Side-chain changes in a minibinder against a ribonuclease P protein

A lone histidine, set in a strand among many arginines and lysines, distinguished this site on the ribonuclease P protein component from Acidobacteriota. The binder was an 87-residue minibinder. All structures and binding outcomes described here were computed, and none was measured in an assay.

Target sequence: MRHTLRPHERVRRRPEFLQAYEQGRKHHARFMTMFARECSLPAARLGVSATRKFGPAVVRNRAKRRARELFRHHKPMPGVDLVIIPRRGFDTVAFQELVTDFLSALRRLRVRVVANEGMAT

Starting binder sequence: MKLSKKAKKVLKKLSPKEYKLFIRNVKKYAKKKGISVEEALELILERGGQNDDDRLDFVASQAGEEAQNLFYRIWFALNKDDIDYDE

A model of the two together, with the target as the first chain:
């Protein structure tokens, strides 16, 4: 199973991160700060702003992997750039706590997620 | 206190209104934490703490959209070269 997102699912360039910070809706959740910026792309994209002050490389890489997992499991509908700043505990708390925090943040920012198979019925 | 060249440059770009808003909120944060204003400035502008949490706690504690927008601009300006972009 891949632990990375496909290139079209990633926010990768500095100007795009800045656009999310300056133009996006913002929510300060328990384990993350989330920014959501509407865009005209045919996919949802994820960017992760793990700074060197967040921790050493192993900690930052773990945070990125967990963020990608959240995004894959609960994919936003196309047309949004989602940027996450990990907060204290993002890399260590139980994954279900991150899921709860992530979904609550998406709801607060009015970001819709793709329905799961069981929800589509 | 010894602010970095980057921090000094960021502060110099603030309008008088923005500077007042920033300093007022730094003083409130310092009082809440029981530290000097100089210690709070160092935490917010330079150290950030492990996981950058002291700086992000400062931003998250601000009332109102205007203050939060300003402080995320400051946060980005301080960190843009240190972000480990997902590539």
């Amino acid at each position: 199973m891949r632990h990375t997102l496909r290139p079209h699912e990633r926010v990768r360039r500095r100007p795009e991160f800045l656009q999310a910070y300056e133009q996006g809706r913002k929510h300060h959740a328990r384990f993350m700060t989330m920014f959501a910026r509407e865009c005209s792309l045919p996919a949802a994209r994820l960017g992760v702003s793990a700074t060197r002050k967040f921790g050493p490389a192993v900690v930052r890489n773990r945070a990125k992997r967990r963020a990608r997992e959240l995004f894959r499991h609960h994919k936003p509908m196309p047309g949004v750039d989602l940027v996450i700043i990990p907060r204290r505990g993002f890399d260590t708390v139980a994954f279900q706590e991150l899921v709860t925090d992530f979904l609550s943040a998406l709801r607060r920012l009015r970001v819709r997620v793709v329905a799961n198979e069981g929800m589509a019925t | 206190m010894k602010l970095s060249k980057k921090a000094k440059k960021v502060l110099k770009k603030l309008s008088p209104k923005e500077y007042k808003l920033f300093i007022r909120n730094v003083k409130k944060y310092a009082k809440k934490k029981g530290i000097s204003v100089e210690e709070a400035l160092e935490l917010i502008l330079e150290r950030g703490g492990q996981n950058d949490d002291d700086r992000l706690d400062f931003v998250a504690s601000q009332a109102g959209e205007e203050a939060q927008n300003l402080f995320y601009r400051i946060w980005f300006a301080l960190n843009k070269d240190d972000i480990d972009y997902d590539e």

In the starting model, the binder's fifth helix lay against the target's strands, which carried that histidine, His28, and against the target helix bearing Leu18 and Tyr21. The binder's acidic tail ran past target Arg60, Lys64 and Arg68. Each mutant of the binder was compared with the baseline, the best design up to that point.

(1) Y72E+D82K sharply decreased predicted affinity. Binder Tyr72, in the fifth helix, had rested against target Lys26, His28, Thr33, Phe35 and Ile85, hydrogen-bonding to His28 and Thr33. Binder Asp82, at the end of that helix, had formed a salt bridge and a backbone hydrogen bond with target Arg52. The mutant could not be placed reliably. Losing the ring and setting a positive charge beside an arginine were both plausible causes.

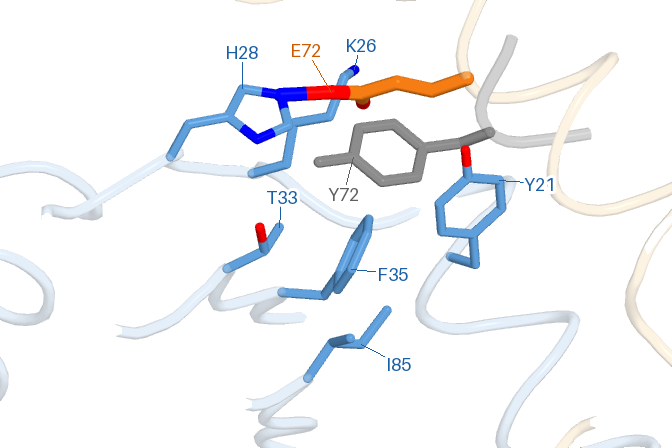
Y72E is shown with the old side chain in gray, the new one in orange, and target residues, including His28, Thr33 and Phe35, in blue. Throughout, dashed lines are the polar contacts of just the one model drawn; the description keeps to bonds found in a majority of the models.

(2) W75F+D82Q left predicted affinity about the same. In the binder's fifth helix, Trp75 had touched target Tyr21, Thr51 and Ile85, whereas the smaller phenylalanine only grazed the last two. Binder Gln82 gave up the salt bridge to target Arg52 but kept the backbone hydrogen bond. New contacts between the binder's tail and target Val48 and Ser49 may have offset these losses.

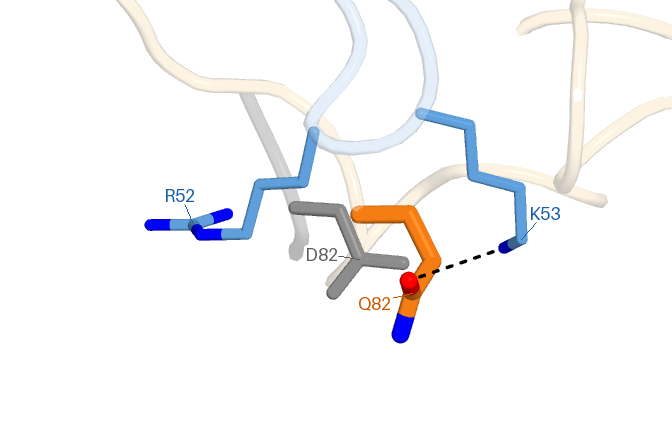
D82Q is shown near target Arg52 and Lys53.

(3) With Y72Q, the modelled interface deteriorated. No dependable binding arrangement emerged, so new contacts could not be assessed. Glutamine can form hydrogen bonds, but it probably could not replace the broad ring that had covered target Phe35 and Ile85.

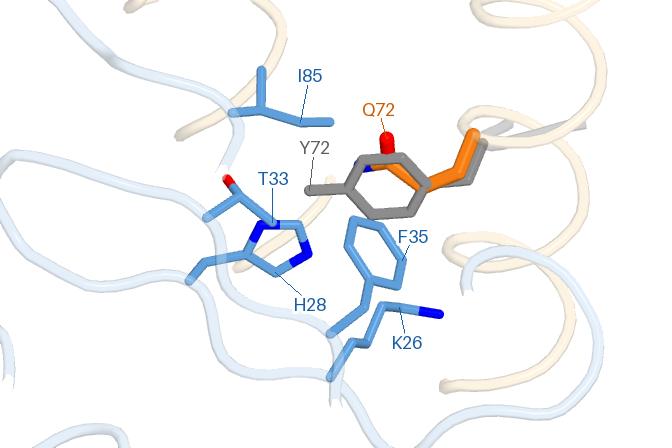
Y72Q is shown with target Lys26, His28, Thr33, Phe35 and Ile85.

(4) Predicted affinity decreased with Y72P, and the binder's position was again uncertain. Proline offered neither the ring nor the hydroxyl that had engaged the target's strands. Lacking a backbone amide hydrogen, it may also have distorted the helix.

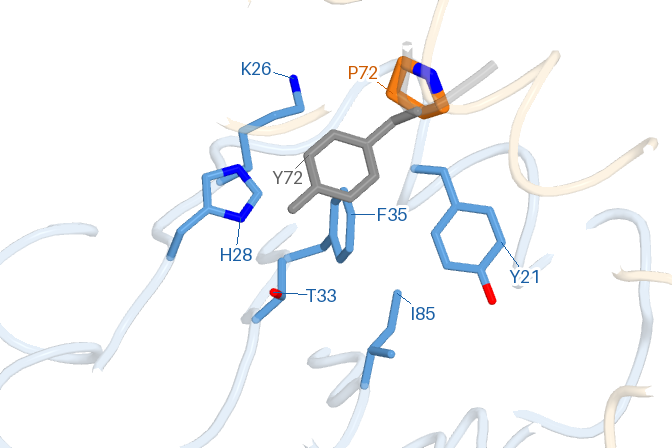
Y72P is shown with target Tyr21, His28, Thr33 and Phe35.

(5) D57S+K80M made no appreciable difference to the modelled interface. In the binder's fourth helix, Ser57 replaced the aspartate's salt bridge to target Arg87 with a hydrogen bond. In the fifth, Lys80 had merely brushed target Arg14, while methionine settled against both Arg14 and Leu18. Added nonpolar contact may have balanced the weaker charge pairing.

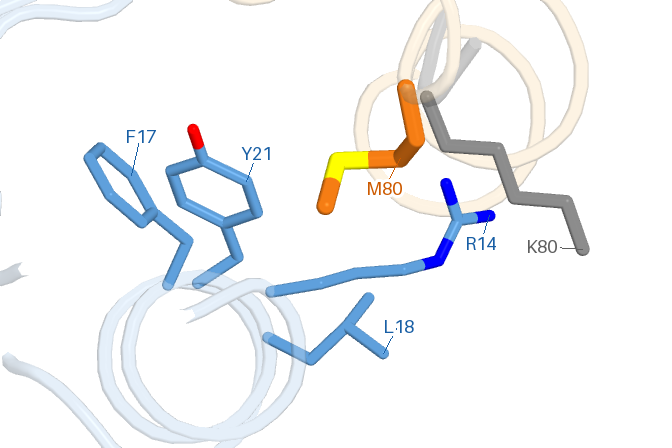
K80M is shown with target Arg14, Phe17, Leu18 and Tyr21.

(6) For D53E+I83H, predicted affinity was essentially unchanged. Binder Asp53, in the fourth helix, had paired with target Arg87 and hydrogen-bonded to the backbone of Arg88, and the longer glutamate did neither. In the binder's tail, His83 kept the isoleucine's contact with target Ser49, reached Phe17, and hydrogen-bonded to Tyr21 and Ser49. A gain and a loss may have cancelled.

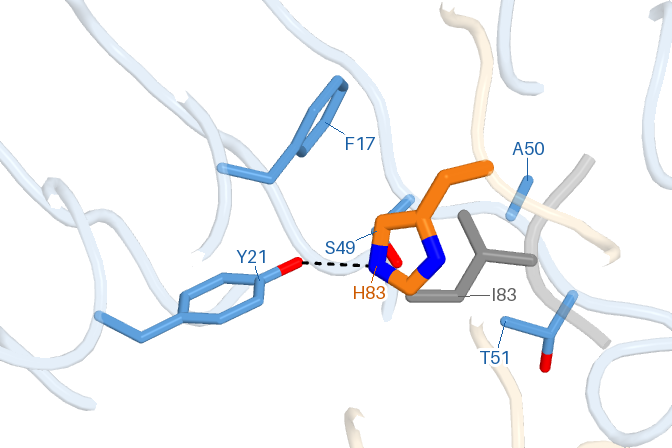
I83H is shown with target Phe17, Tyr21 and Ser49.

(7) Y72E on its own decreased predicted affinity and yielded no trustworthy pose. Even near target Lys26, a carboxylate apparently could not stand in for tyrosine on this partly nonpolar surface. The decrease was smaller than in mutant 1, suggesting that D82K had added a penalty there, perhaps through repulsion from target Arg52.

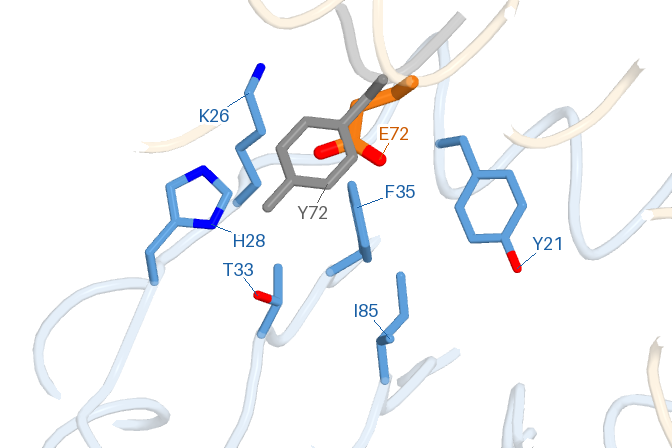
Y72E is shown with target Lys26, His28, Phe35 and Ile85.

(8) The modelled interface deteriorated with Q68H+Y72V. Binder Gln68, a helical turn before Tyr72, had leaned on target His28, but neither new residue could be located with confidence. Valine is nonpolar yet short, and its side chain forms no hydrogen bonds. Given the earlier mutants, losing tyrosine could have sufficed, although Q68H was not tested separately.

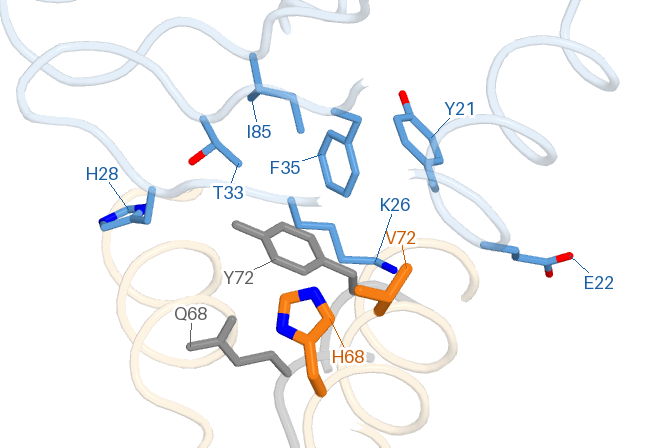
Q68H+Y72V is shown with target Lys26, His28, Thr33 and Phe35.

(9) N51A+A60I had no clear effect on predicted affinity. Binder Asn51, in a loop, had only skimmed target Lys53, and alanine made no lasting contact. In the binder's fourth helix, Ile60 met target His28 much as alanine had, so the extra bulk seemed to be accommodated. Binder Asp53 also lost its salt bridge to target Arg87, with no evident net cost.

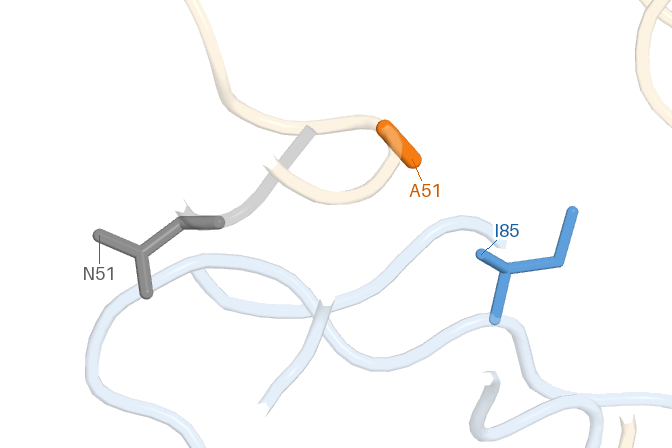
N51A is shown with target Ile85, the old binder laid onto the new pose.

(10) Predicted affinity held steady with D82E. The glutamate lay against target Arg52 without the aspartate's salt bridge or backbone hydrogen bond. Together with mutant 2, this suggested that the ion pair was dispensable in the starting design.

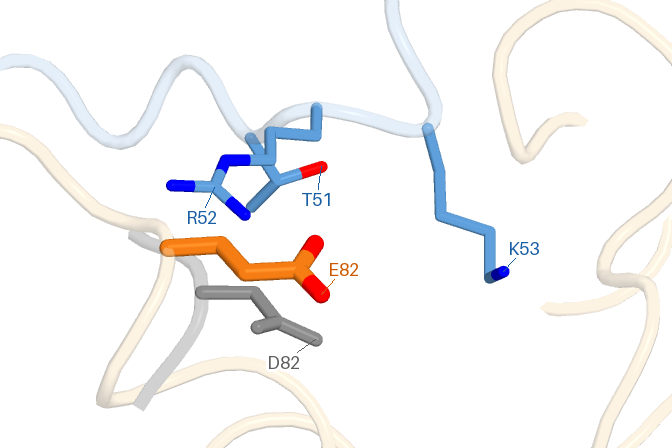
D82E is shown with target Thr51, Arg52 and Lys53.

(11) L56I+N69T increased predicted affinity, and this mutant became the baseline. In the binder's fifth helix, Thr69 preserved the asparagine's hydrogen bond to target Lys26 and added contact with Glu22, as might suit a side chain bearing both a hydroxyl and a methyl group. In the fourth helix, Leu56 had grazed target Ile85, whereas Ile56 had no stable partner. The contacts pointed toward Thr69, but neither change was isolated.

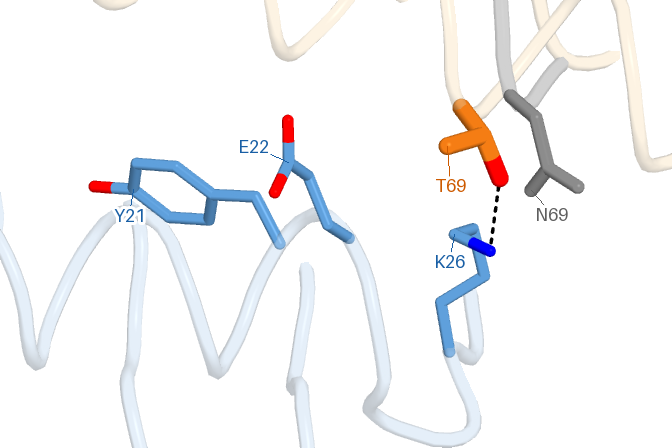
N69T is shown with target Tyr21, Glu22 and Lys26.

(12) Q50L+D82I caused the modelled interface to deteriorate. Binder Gln50, in a loop, had hydrogen-bonded to the backbone of target Ser49 and touched Phe54 and Ile85, while leucine scarcely reached Lys53. Binder Ile82 lay against target Arg52 and made a backbone hydrogen bond, but no salt bridge. Since that bridge had been dispensable earlier, losing the glutamine was the likelier cause, though this remained an inference.

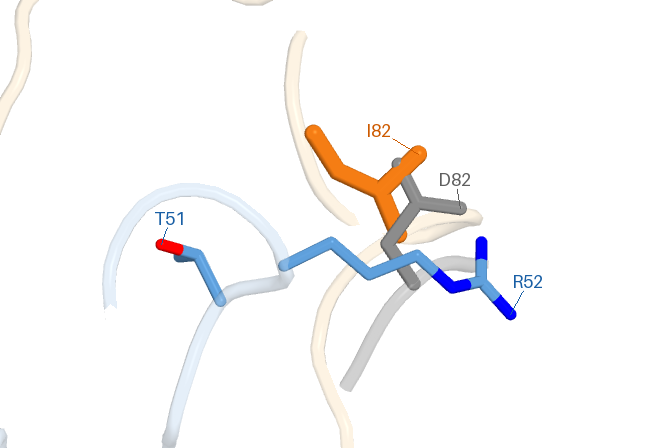
D82I is shown with target Thr51 and Arg52.

(13) With N25L+F76Y, the modelled interface improved, and both changes were carried forward. Binder Tyr76, in the fifth helix, retained the phenylalanine's contacts with target Arg14, Leu18 and Tyr21 and added a hydrogen bond to the Arg14 backbone. The hydroxyl thus appeared to find a partner without displacing the ring. Binder position 25, in the second helix, made no sustained target contact with either residue, though an indirect contribution could not be excluded.

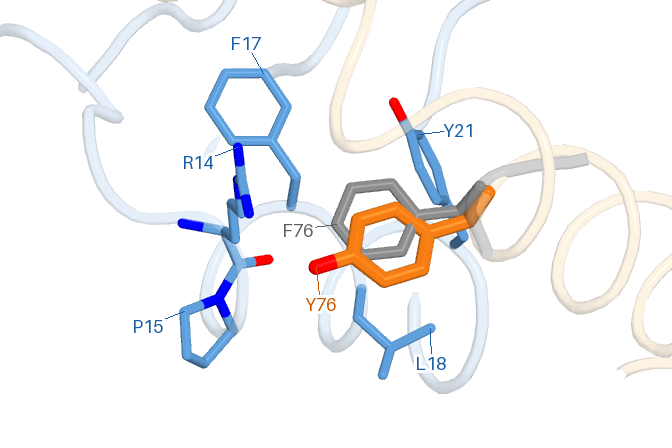
F76Y is shown with target Arg14, Leu18 and Tyr21.

(14) Predicted affinity increased with Q62Y, which joined the baseline. Neither residue at this position in the binder's fourth helix touched the target consistently, so direct contacts did not explain the gain. Elsewhere, binder Gln50 exchanged hydrogen bonds with target Ser49 and Thr51 for one with Asp91 and contact with Arg88. The effect may have come from a shift in the binder's own structure.

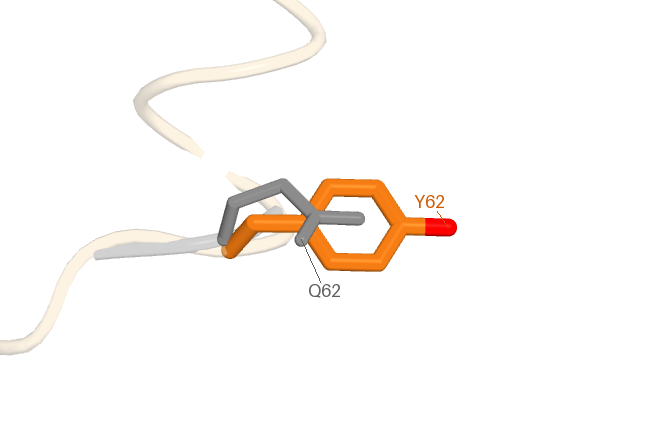
Q62Y is shown with no target residue close enough to be drawn.

(15) Y76L+K80Y produced a large decrease in predicted affinity. Binder Leu76 touched target Phe17, Leu18 and Tyr21 but lost the tyrosine's contact and hydrogen bond with Arg14. Binder Tyr80 lay against target Arg13 and Arg14 and hydrogen-bonded to the backbones of Arg12 and Arg14, where the lysine had bonded through its own backbone to Arg14. Binder Tyr72 also lost its hydrogen bond to target Thr33. Moving the ring along the helix may have unsettled the fit, but the blame could not be divided.

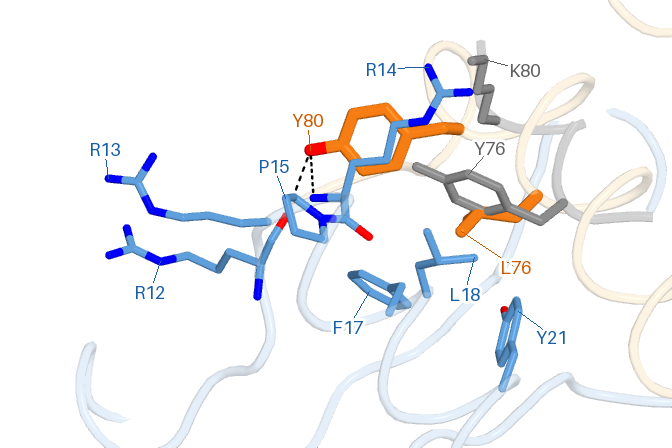
Y76L+K80Y is shown with target Arg12, Arg13, Arg14, Leu18 and Tyr21.

(16) T69S+D82E decreased predicted affinity. Binder Ser69 hydrogen-bonded to target Lys26 and the Glu22 backbone, which threonine had only brushed in this baseline. Binder Glu82 lost the salt bridge and backbone bond to target Arg52, and binder Tyr72 drew away from target Thr33. D82E had been neutral earlier, hinting that the threonine mattered, although the baseline had since changed.

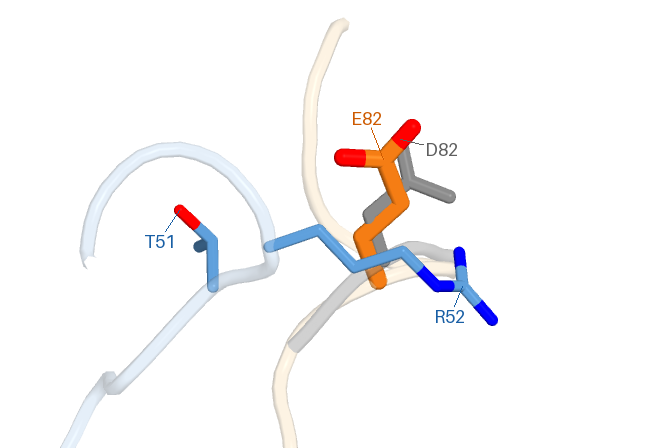
D82E is shown with target Thr51 and Arg52.

(17) The modelled interface deteriorated with R47K+K80E. Binder Arg47, in a loop, had made slight contact with target Lys53, and lysine made none that persisted. Binder Glu80 formed a salt bridge with target Arg14 in place of the earlier backbone hydrogen bond. Meanwhile, binder Gln50 left target Arg88 and Asp91, and binder Ile56 lost a contact with target His28. These distant losses may have outweighed the new ion pair.

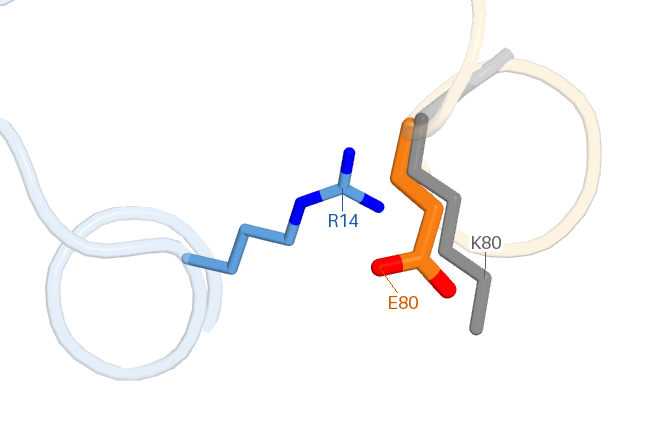
K80E is shown with target Arg14.

(18) With I83K, predicted affinity decreased. Binder Ile83 had nestled against target Ser49 and Thr51, whereas lysine found no steady partner, and neighbouring binder Asp82 lost its backbone bond to target Arg52. Histidine had been accommodated here in mutant 6, so the difficulty was probably a flexible positive side chain on an already basic surface.

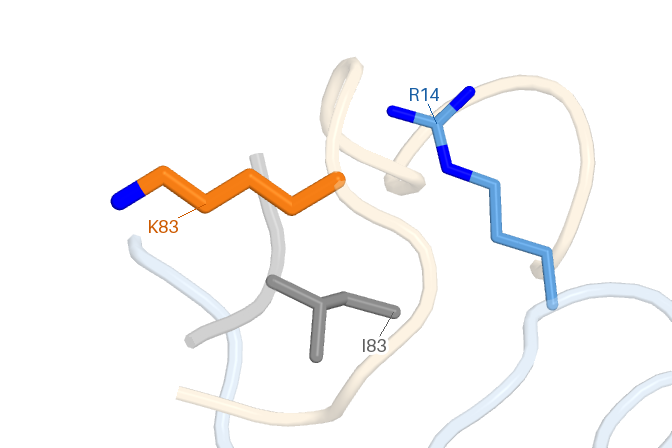
I83K is shown with target Arg14, the old binder laid onto the new pose.

Mutant 14 was the best design overall, carrying N25L+L56I+Q62Y+N69T+F76Y. Its predicted affinity was far higher than that of the starting binder, and its interface was modelled with confidence.

Final binder sequence: MKLSKKAKKVLKKLSPKEYKLFIRLVKKYAKKKGISVEEALELILERGGQNDDDRIDFVASYAGEEAQTLFYRIWYALNKDDIDYDE

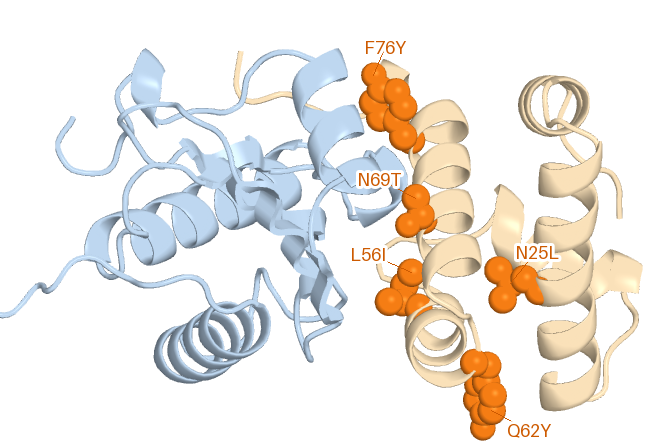
The final complex is shown with the target in pale blue, the binder in pale orange, and side chains that differ from the start as orange spheres.

The predictions favored a binder helix presenting aromatic side chains, flanked by acidic ones. The clearest preference was for tyrosine at binder position 72, covering the target's strands and hydrogen-bonding to His28 and Thr33; every replacement tried left the pose uncertain. On evidence from paired changes, they also favored tyrosine at binder position 76 against target Arg14, Leu18 and Tyr21, threonine at 69 near target Glu22, and glutamine in the loop at 50. Either tryptophan or phenylalanine appeared acceptable at binder position 75, and isoleucine or histidine at 83. Tyrosine at 62 was preferred despite making no steady target contact.

Binder Asp57, Asp81, Asp82, Asp84 and Asp86 paired with target Arg87, Arg14, Arg52, Arg60 and Arg68, respectively, although the pairs at 57 and 82 seemed replaceable and the others were not tested directly. The predictions argued against lysine at binder position 83 and probably 82, against giving up the ring at 72 and possibly 76, and against assuming that an extra salt bridge would improve the interface as a whole.